Nanobody design against a Butyrivibrio DUF5104 protein

The target was a DUF5104 domain-containing protein from Butyrivibrio sp. INlla14, or possibly one domain of it. The site combined a helical surface near its N-terminus with neighboring strands and loops, offering aliphatic, aromatic and acidic side chains. All structures and outcomes here came from a model's predictions, and none from experiment.

The target sequence: MDYDLYADVVIDQLIEIINARDAQKLSDCFTKEKSEENITKCNAGEILDFIEGEVLDYERVTDRIRKSNGGLFSNQYAIFFVRVYDIKTTQNEYRICYNYCYCNGDPDKEGMVSLGVSTLEDYDKGAVLYYGIPGLYISTCDNANDIEEIKTNYGEKFDNGELVPLEN

The starting nanobody, 116 residues long: QVQLVESGGGLVQPRGSLRLSCAASGFTPLIISTSWYRQAPGKEREMVSTITYNSKNINYSDSVKGRFTISRDNAKNTVYLHMNSLKPEDTAVYYCNAKAGSQSPWGQGTQVTVSS

Here is the predicted structure of the unmutated complex.
């Protein structure tokens, strides 16, 4: 019922991992279920190298987006938190988006589904944050068209305050 | 899978203090919260305290509020229950429970006995 409080637990743990520069722990946050149809995928080390400096603070930009599925008494249900934050480091400002699956009956589907990051500067210049297909993404002005093509082929865009379905 | 091990239980005099520890290991996905429960002989297991991973949400049962303090050390993956002003009524097996994704693992428990 207090899923908003739990969602902030996710960003706080991510910031600890980022500041510790622990690529293995970042990778371990992700679900074991993966997609192979991803043209801009990166790895945990690349995300950590992209985010320079020590994270000092964050601010939630948009509210979460949830999707529940599954039947009562038959199986578990799944809730997906899609959250956007601005994070401020000693070196730069970034916009980060994650999709986190909470309360799935299949442990391999539990955890971080996707994580995308852009500098605020690149975001303001048209970089595209995406979260519809599992994976890690560095979003820049240079790859905006590639990421937009992924969105067109596979998924919904993030809408302020409304549910955005995740494609399986 | 997340595994939990409790420690720190024992025999203590009334008005004494104990610190219980719940150490977590082997986990991915992320831990959302950790709770202490207790069960006295012949009674139902009852919630004692809960803490979120970021320590921003902490709750206590009325029976322990003001006497027990829950805390966590994330560098050690350990949650503590500091128990002060112990009473014979606090005698129970204390269990920790974590919410980690859809998993809700339990530790094996640690006995706390407050002599009457």

Numbering runs sequentially along each chain and follows no antibody scheme. At the start, the nanobody's CDR1 lay against the target's Tyr6, Val10, Gln13, Tyr100 and Tyr102. CDR2 met target Val9, Asp12, Gln13 and Glu16, while CDR3 reached Cys103, Asn104 and Glu110. A script chose the mutations, applying them each time to the best sequence so far, the working design.

The first design, S102L in CDR3, was predicted to bind worse. The binder's serine had touched target Cys103 and Asn104 and hydrogen-bonded to Glu110 through both side chain and backbone. With leucine the model could not place the binder reliably. A bulky hydrophobic group may suit this polar patch poorly.

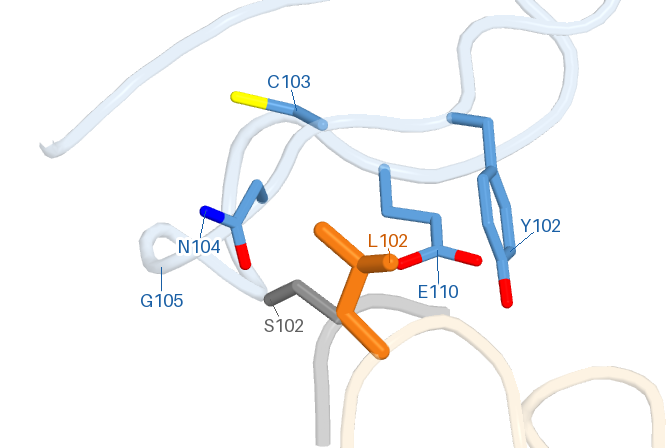
S102L near target Cys103, Asn104 and Glu110, with the old side chain in gray, the new one in orange and target residues in blue. Here and below, any dashes link polar atoms that lie close in one sampled model; the text goes by what most predictions agree on, which may be fewer bonds.

Pairing K56Q in CDR2 with G101E in CDR3 lowered predicted affinity, and the binding geometry became uncertain. Glutamine could not replace the lysine's salt bridge to target Asp12, and glutamate added negative charge where glycine had grazed target Glu110. Either could have been responsible.

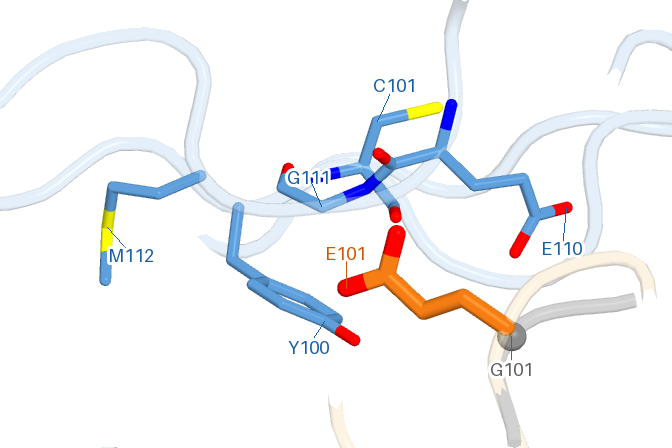
G101E laid onto the earlier design's pose, near target Tyr100, Glu110 and Gly111.

G101L alone was computed to be unfavorable. The glycine had only brushed target Tyr102 and Glu110, yet leucine left no dependable pose. The loop may need the space or backbone freedom that glycine allows.

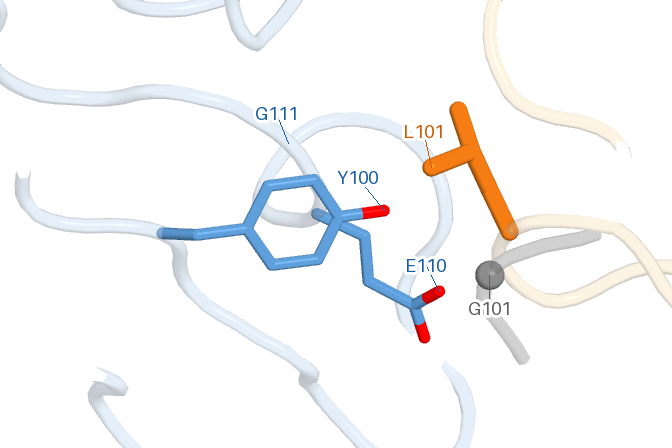
G101L beside target Tyr100, Glu110 and Gly111.

With S102N, predicted affinity was about unchanged. Asparagine kept the backbone hydrogen bond to target Glu110 and made another to the backbone of Cys103, while the serine's other contacts disappeared and binder Tyr53 left target Val9. The exchange seemed roughly even, and the starting sequence remained the working design.

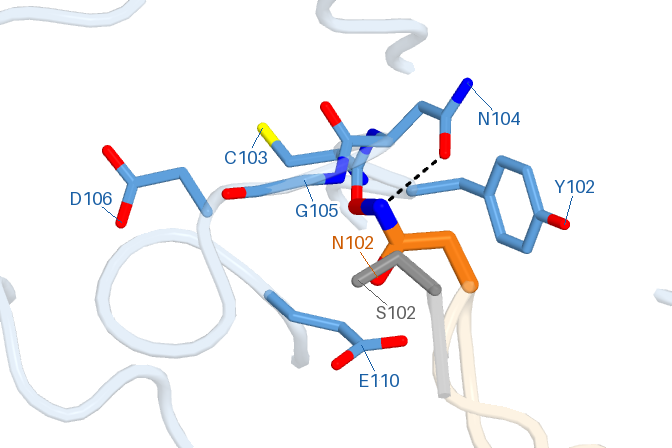
S102N among target Cys103, Asn104 and Glu110.

The predicted effect of L30R in CDR1 was negative. Leucine had nestled against target Val10, Gln13 and Tyr100, and the arginine version had no well-defined placement. This largely nonpolar spot probably offered little to compensate a charge.

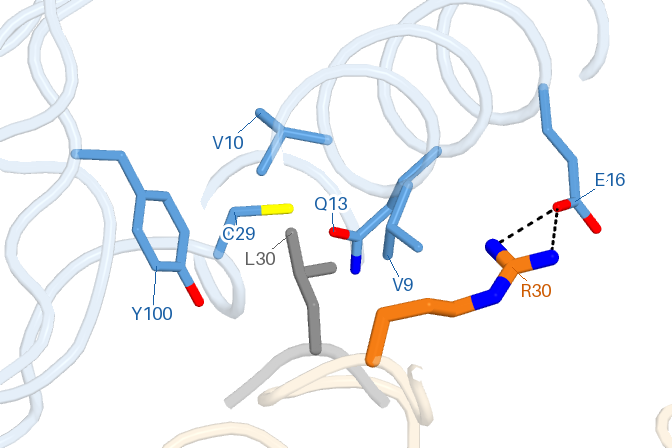
L30R facing target Val10, Gln13 and Tyr100.

Two CDR1 mutations, P29I and I31F, gave a design that was far inferior by the score, with an uncertain pose. Proline had skimmed target Tyr100, Glu110 and Gly111, and the backbone of binder Ile31 had hydrogen-bonded to target Gln13. Losing proline's constraint or adding a large ring might have disturbed the loop.

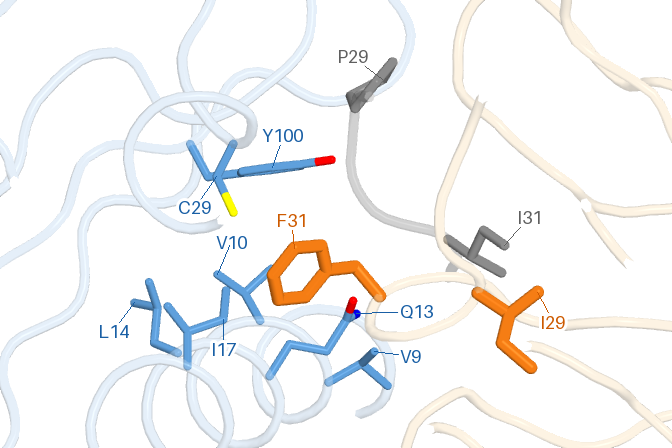
P29I and I31F laid onto the earlier design's pose, near target Val10, Gln13, Ile17 and Tyr100.

K56R was predicted to bind better and became the working design. Arginine formed a salt bridge with target Asp12, just as lysine had, so the contacts alone did not explain the gain. Its broad guanidinium group may meet the carboxylate with better geometry.

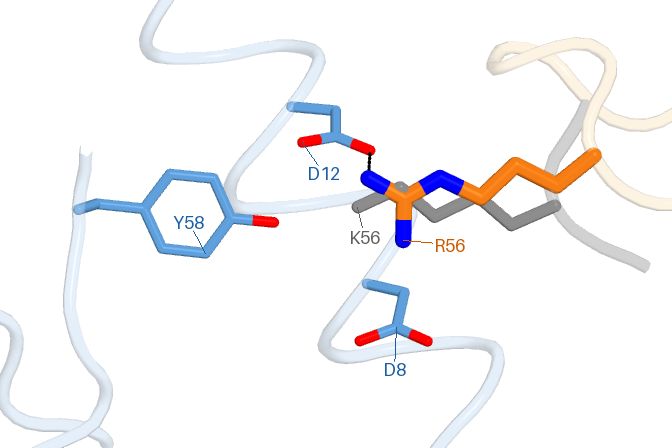
K56R with target Asp8, Asp12 and Tyr58.

Predicted affinity fell sharply with L30G in CDR1 and T52W in CDR2, and no trustworthy pose emerged. Glycine removed the side chain that lay against target Val10, Gln13, Cys29 and Tyr100. Tryptophan put a large ring where threonine had fitted against target Val9. A cavity, crowding or both could account for the drop.

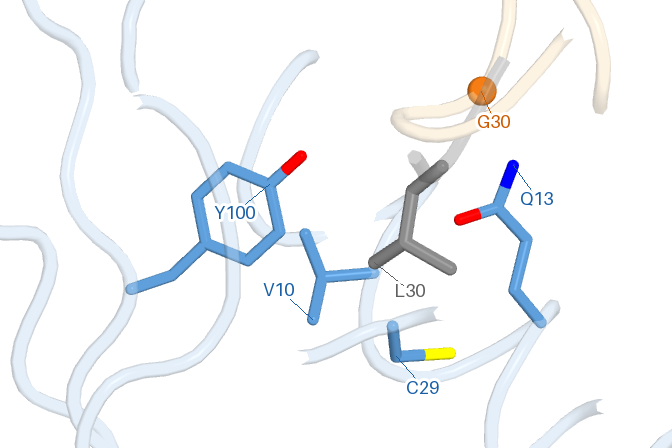
L30G next to target Val10, Gln13, Cys29 and Tyr100.

Y53F with N54R, both in CDR2, was computed to be highly unfavorable, and the model did not settle on a complex. The tyrosine had hydrogen-bonded to target Glu16 and the asparagine to target Asp12. Phenylalanine lacks the hydroxyl, and arginine, although complementary to aspartate in charge, may have been too long here.

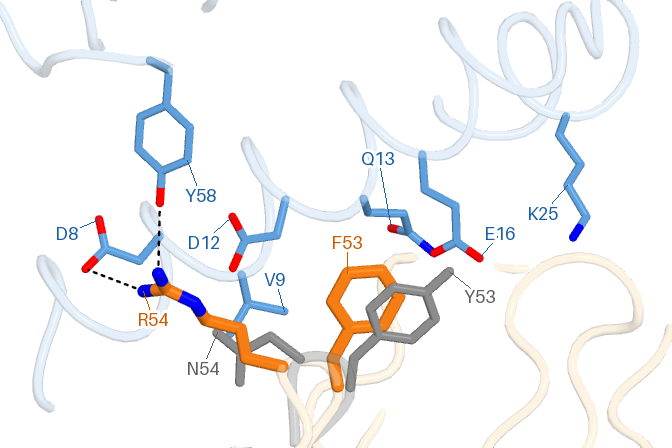
Y53F and N54R along target Val9, Asp12, Gln13 and Glu16.

Combining P29N and S33Y in CDR1 had a large positive predicted effect, and both entered the working design. Serine had made no consistent contact, whereas tyrosine rested against target Tyr6 and Tyr102 and hydrogen-bonded to the latter. Asn29, like the proline, touched the target only lightly. The binder also shifted, bringing its Thr28 against target Asp28. The new aromatic contacts were a plausible cause, though the two mutations were not separated.

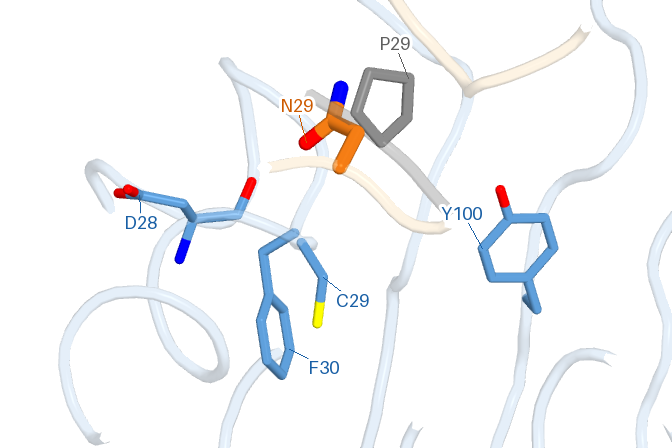
P29N near target Asp28, Cys29, Phe30 and Tyr100.

The CDR3 pair K99Y and G101N was predicted to bind much worse. Lysine had formed a salt bridge with target Glu110 and a hydrogen bond to the backbone of target Tyr102. Its replacement lost both and leaned on target Tyr6 and Tyr102, while binder Tyr33 lost its packing against those rings, suggesting competition. New contacts, including a hydrogen bond from Asn101 to target Tyr100, apparently did not compensate.

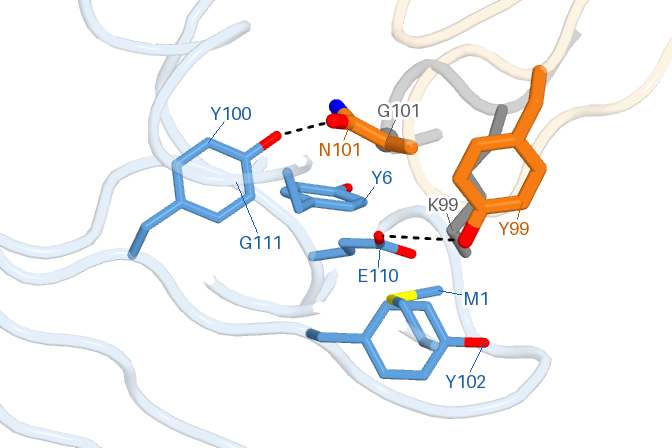
K99Y and G101N with target Tyr6, Tyr100, Tyr102 and Glu110.

T28F in CDR1 was far inferior by the score. Threonine had sat against target Asp28, which phenylalanine scarcely reached. The binder moved, separating its Ile32 from target Tyr100 and its Tyr33 from target Tyr6 and Tyr102. Despite gains at target Asp12 and Glu110, this mutation at the edge seemed to undo the central aromatic packing.

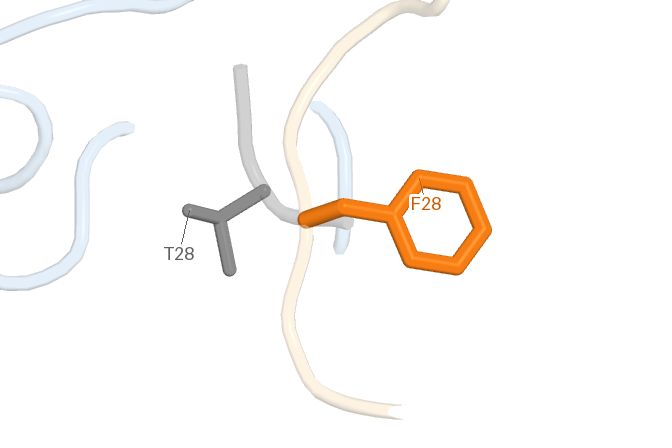
T28F with the old binder laid onto the new pose, and no target residue close enough to be drawn.

For I32M in CDR1 with Y53R in CDR2, predicted affinity was much lower and the placement unreliable. Isoleucine had contacted target Tyr6 and Tyr100, and tyrosine had lain along target Gln13 and Glu16, hydrogen-bonding to the latter. Both replacements were flexible and may have fitted less snugly.

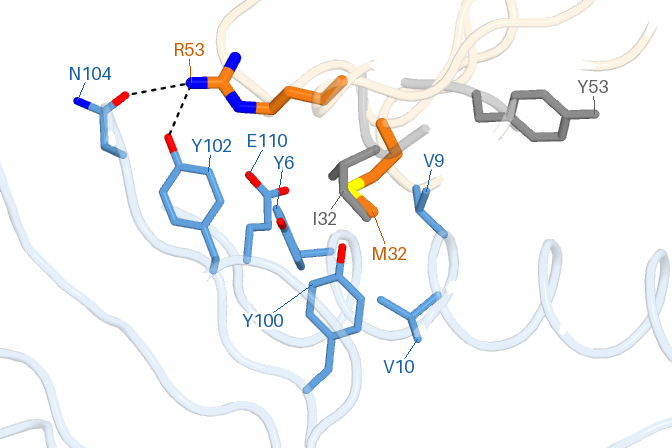
I32M and Y53R, shown with target Tyr6, Val9, Tyr100 and Tyr102.

Y33E had a negative predicted effect. Glutamate found no lasting partner where the ring had engaged target Tyr6 and Tyr102. The pose shifted, costing the binder's Thr28, Ile32 and Thr52 their earlier packing while adding contacts with target Val9, Asp12 and Tyr58. This single mutation supported a role for Tyr33, though the added negative charge may also have mattered.

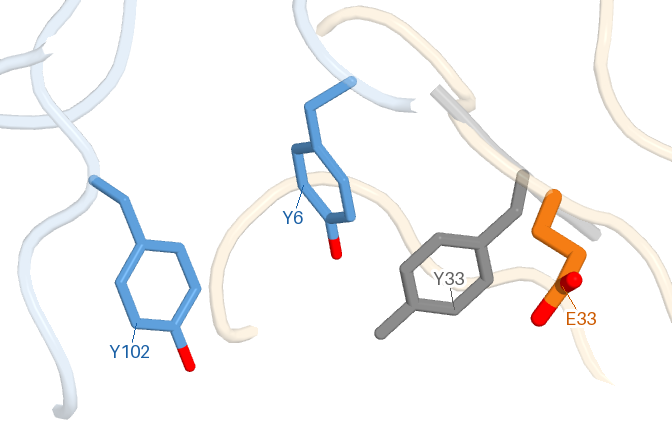
Y33E opposite target Tyr6 and Tyr102.

N29H in CDR1 and K99F in CDR3 were together computed to be very unfavorable. Histidine made more contact than asparagine had, touching target Glu110 and hydrogen-bonding to the backbone of Pro107. Phenylalanine still lay against target Tyr102 but could make neither of the lysine's polar bonds, and binder Tyr33 lost its packing on that ring. The resemblance to K99Y pointed toward the missing lysine without proving it.

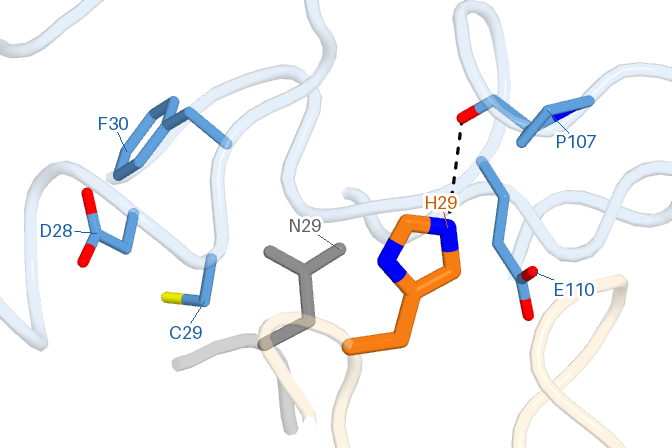
N29H near target Asp28, Cys29, Pro107 and Glu110.

A design with Y53T and N57Y in CDR2 was predicted to bind worse. Threonine kept contact with target Gln13 but lost the hydrogen bond to Glu16, probably because it was too short. Tyr57 touched target Leu5 as asparagine had, so the larger side chain gained no new partner.

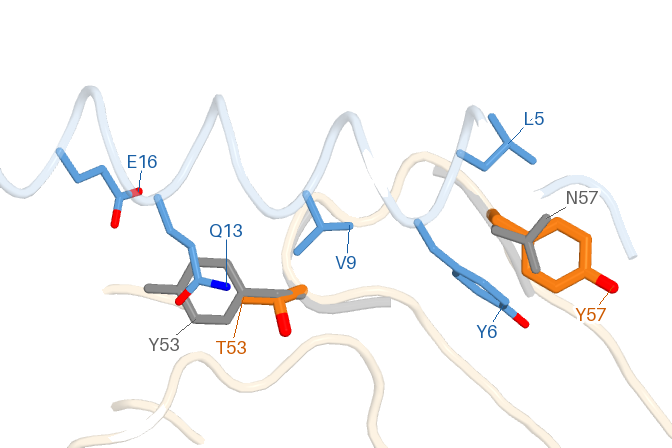
Y53T and N57Y with target Leu5, Gln13 and Glu16.

I32L in CDR1 with S102G in CDR3 was superior by the score, and both were carried forward. Leucine kept contact with target Tyr100 and exchanged Tyr6 for Tyr102, against which binder Tyr33 stopped packing while retaining its hydrogen bond. Glycine, like the serine in this pose, only skirted target Pro107 and Glu110. Better nonpolar fit or a freer CDR3 could explain the gain.

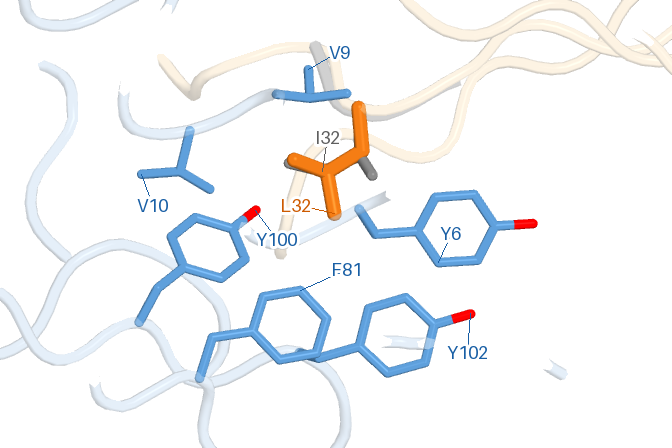
I32L among target Tyr6, Phe81, Tyr100 and Tyr102.

Y33R in CDR1 and Y53M in CDR2 had a strongly negative predicted effect. Arginine touched and hydrogen-bonded to target Tyr6 but lost the tyrosine's bond to target Tyr102. Methionine just brushed target Val9 and Gln13, with no bond to Glu16. Binder Lys99 also lost its hydrogen bond to the target backbone, and some added packing elsewhere seemed insufficient to offset these losses.

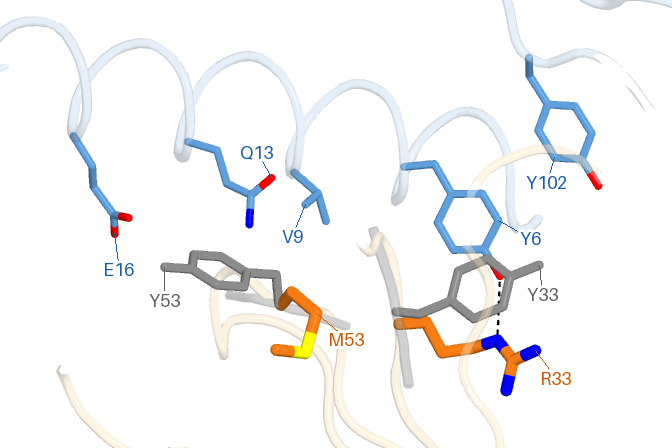
Y33R and Y53M with target Tyr6, Gln13, Glu16 and Tyr102.

The best design overall carried P29N, I32L, S33Y, K56R and S102G. It was predicted to bind far better than the starting nanobody, with a confidently modelled interface.

Its sequence: QVQLVESGGGLVQPRGSLRLSCAASGFTNLILYTSWYRQAPGKEREMVSTITYNSRNINYSDSVKGRFTISRDNAKNTVYLHMNSLKPEDTAVYYCNAKAGGQSPWGQGTQVTVSS

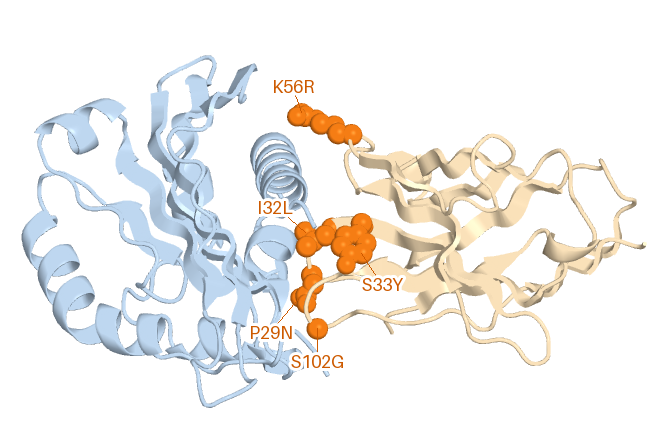
The whole final complex, with the target pale blue, the binder pale orange and side chains that differ from the start as orange spheres.

The predictions favored a binder whose CDR1 covers the target's nonpolar and aromatic surface. That meant Leu30 against target Gln13 and Cys29, an aliphatic residue such as Leu32 against target Tyr100 and Tyr102, and Tyr33 lying on target Tyr6 while hydrogen-bonding to Tyr102. The backbone of binder Ile31 held target Gln13, and a compact Thr52 in CDR2 fitted against target Tyr6 and Val9.

Around that center, the predictions favored matching the target's acids with hydrogen-bond donors and positive charges: binder Asn54 and Arg56 for Asp12, Tyr53 for Glu16, and Lys99 for Glu110. Every design that replaced Tyr53 or Lys99 was inferior by the score, although each also carried a second mutation.

Small residues were preferred at the margins, with threonine at binder position 28, glycine at 101, and glycine or a small polar residue at 102. The predictions argued against bulky hydrophobic groups at those three positions, against charges at 30 and 33, and against gaining peripheral contacts at the expense of packing on the target's tyrosines.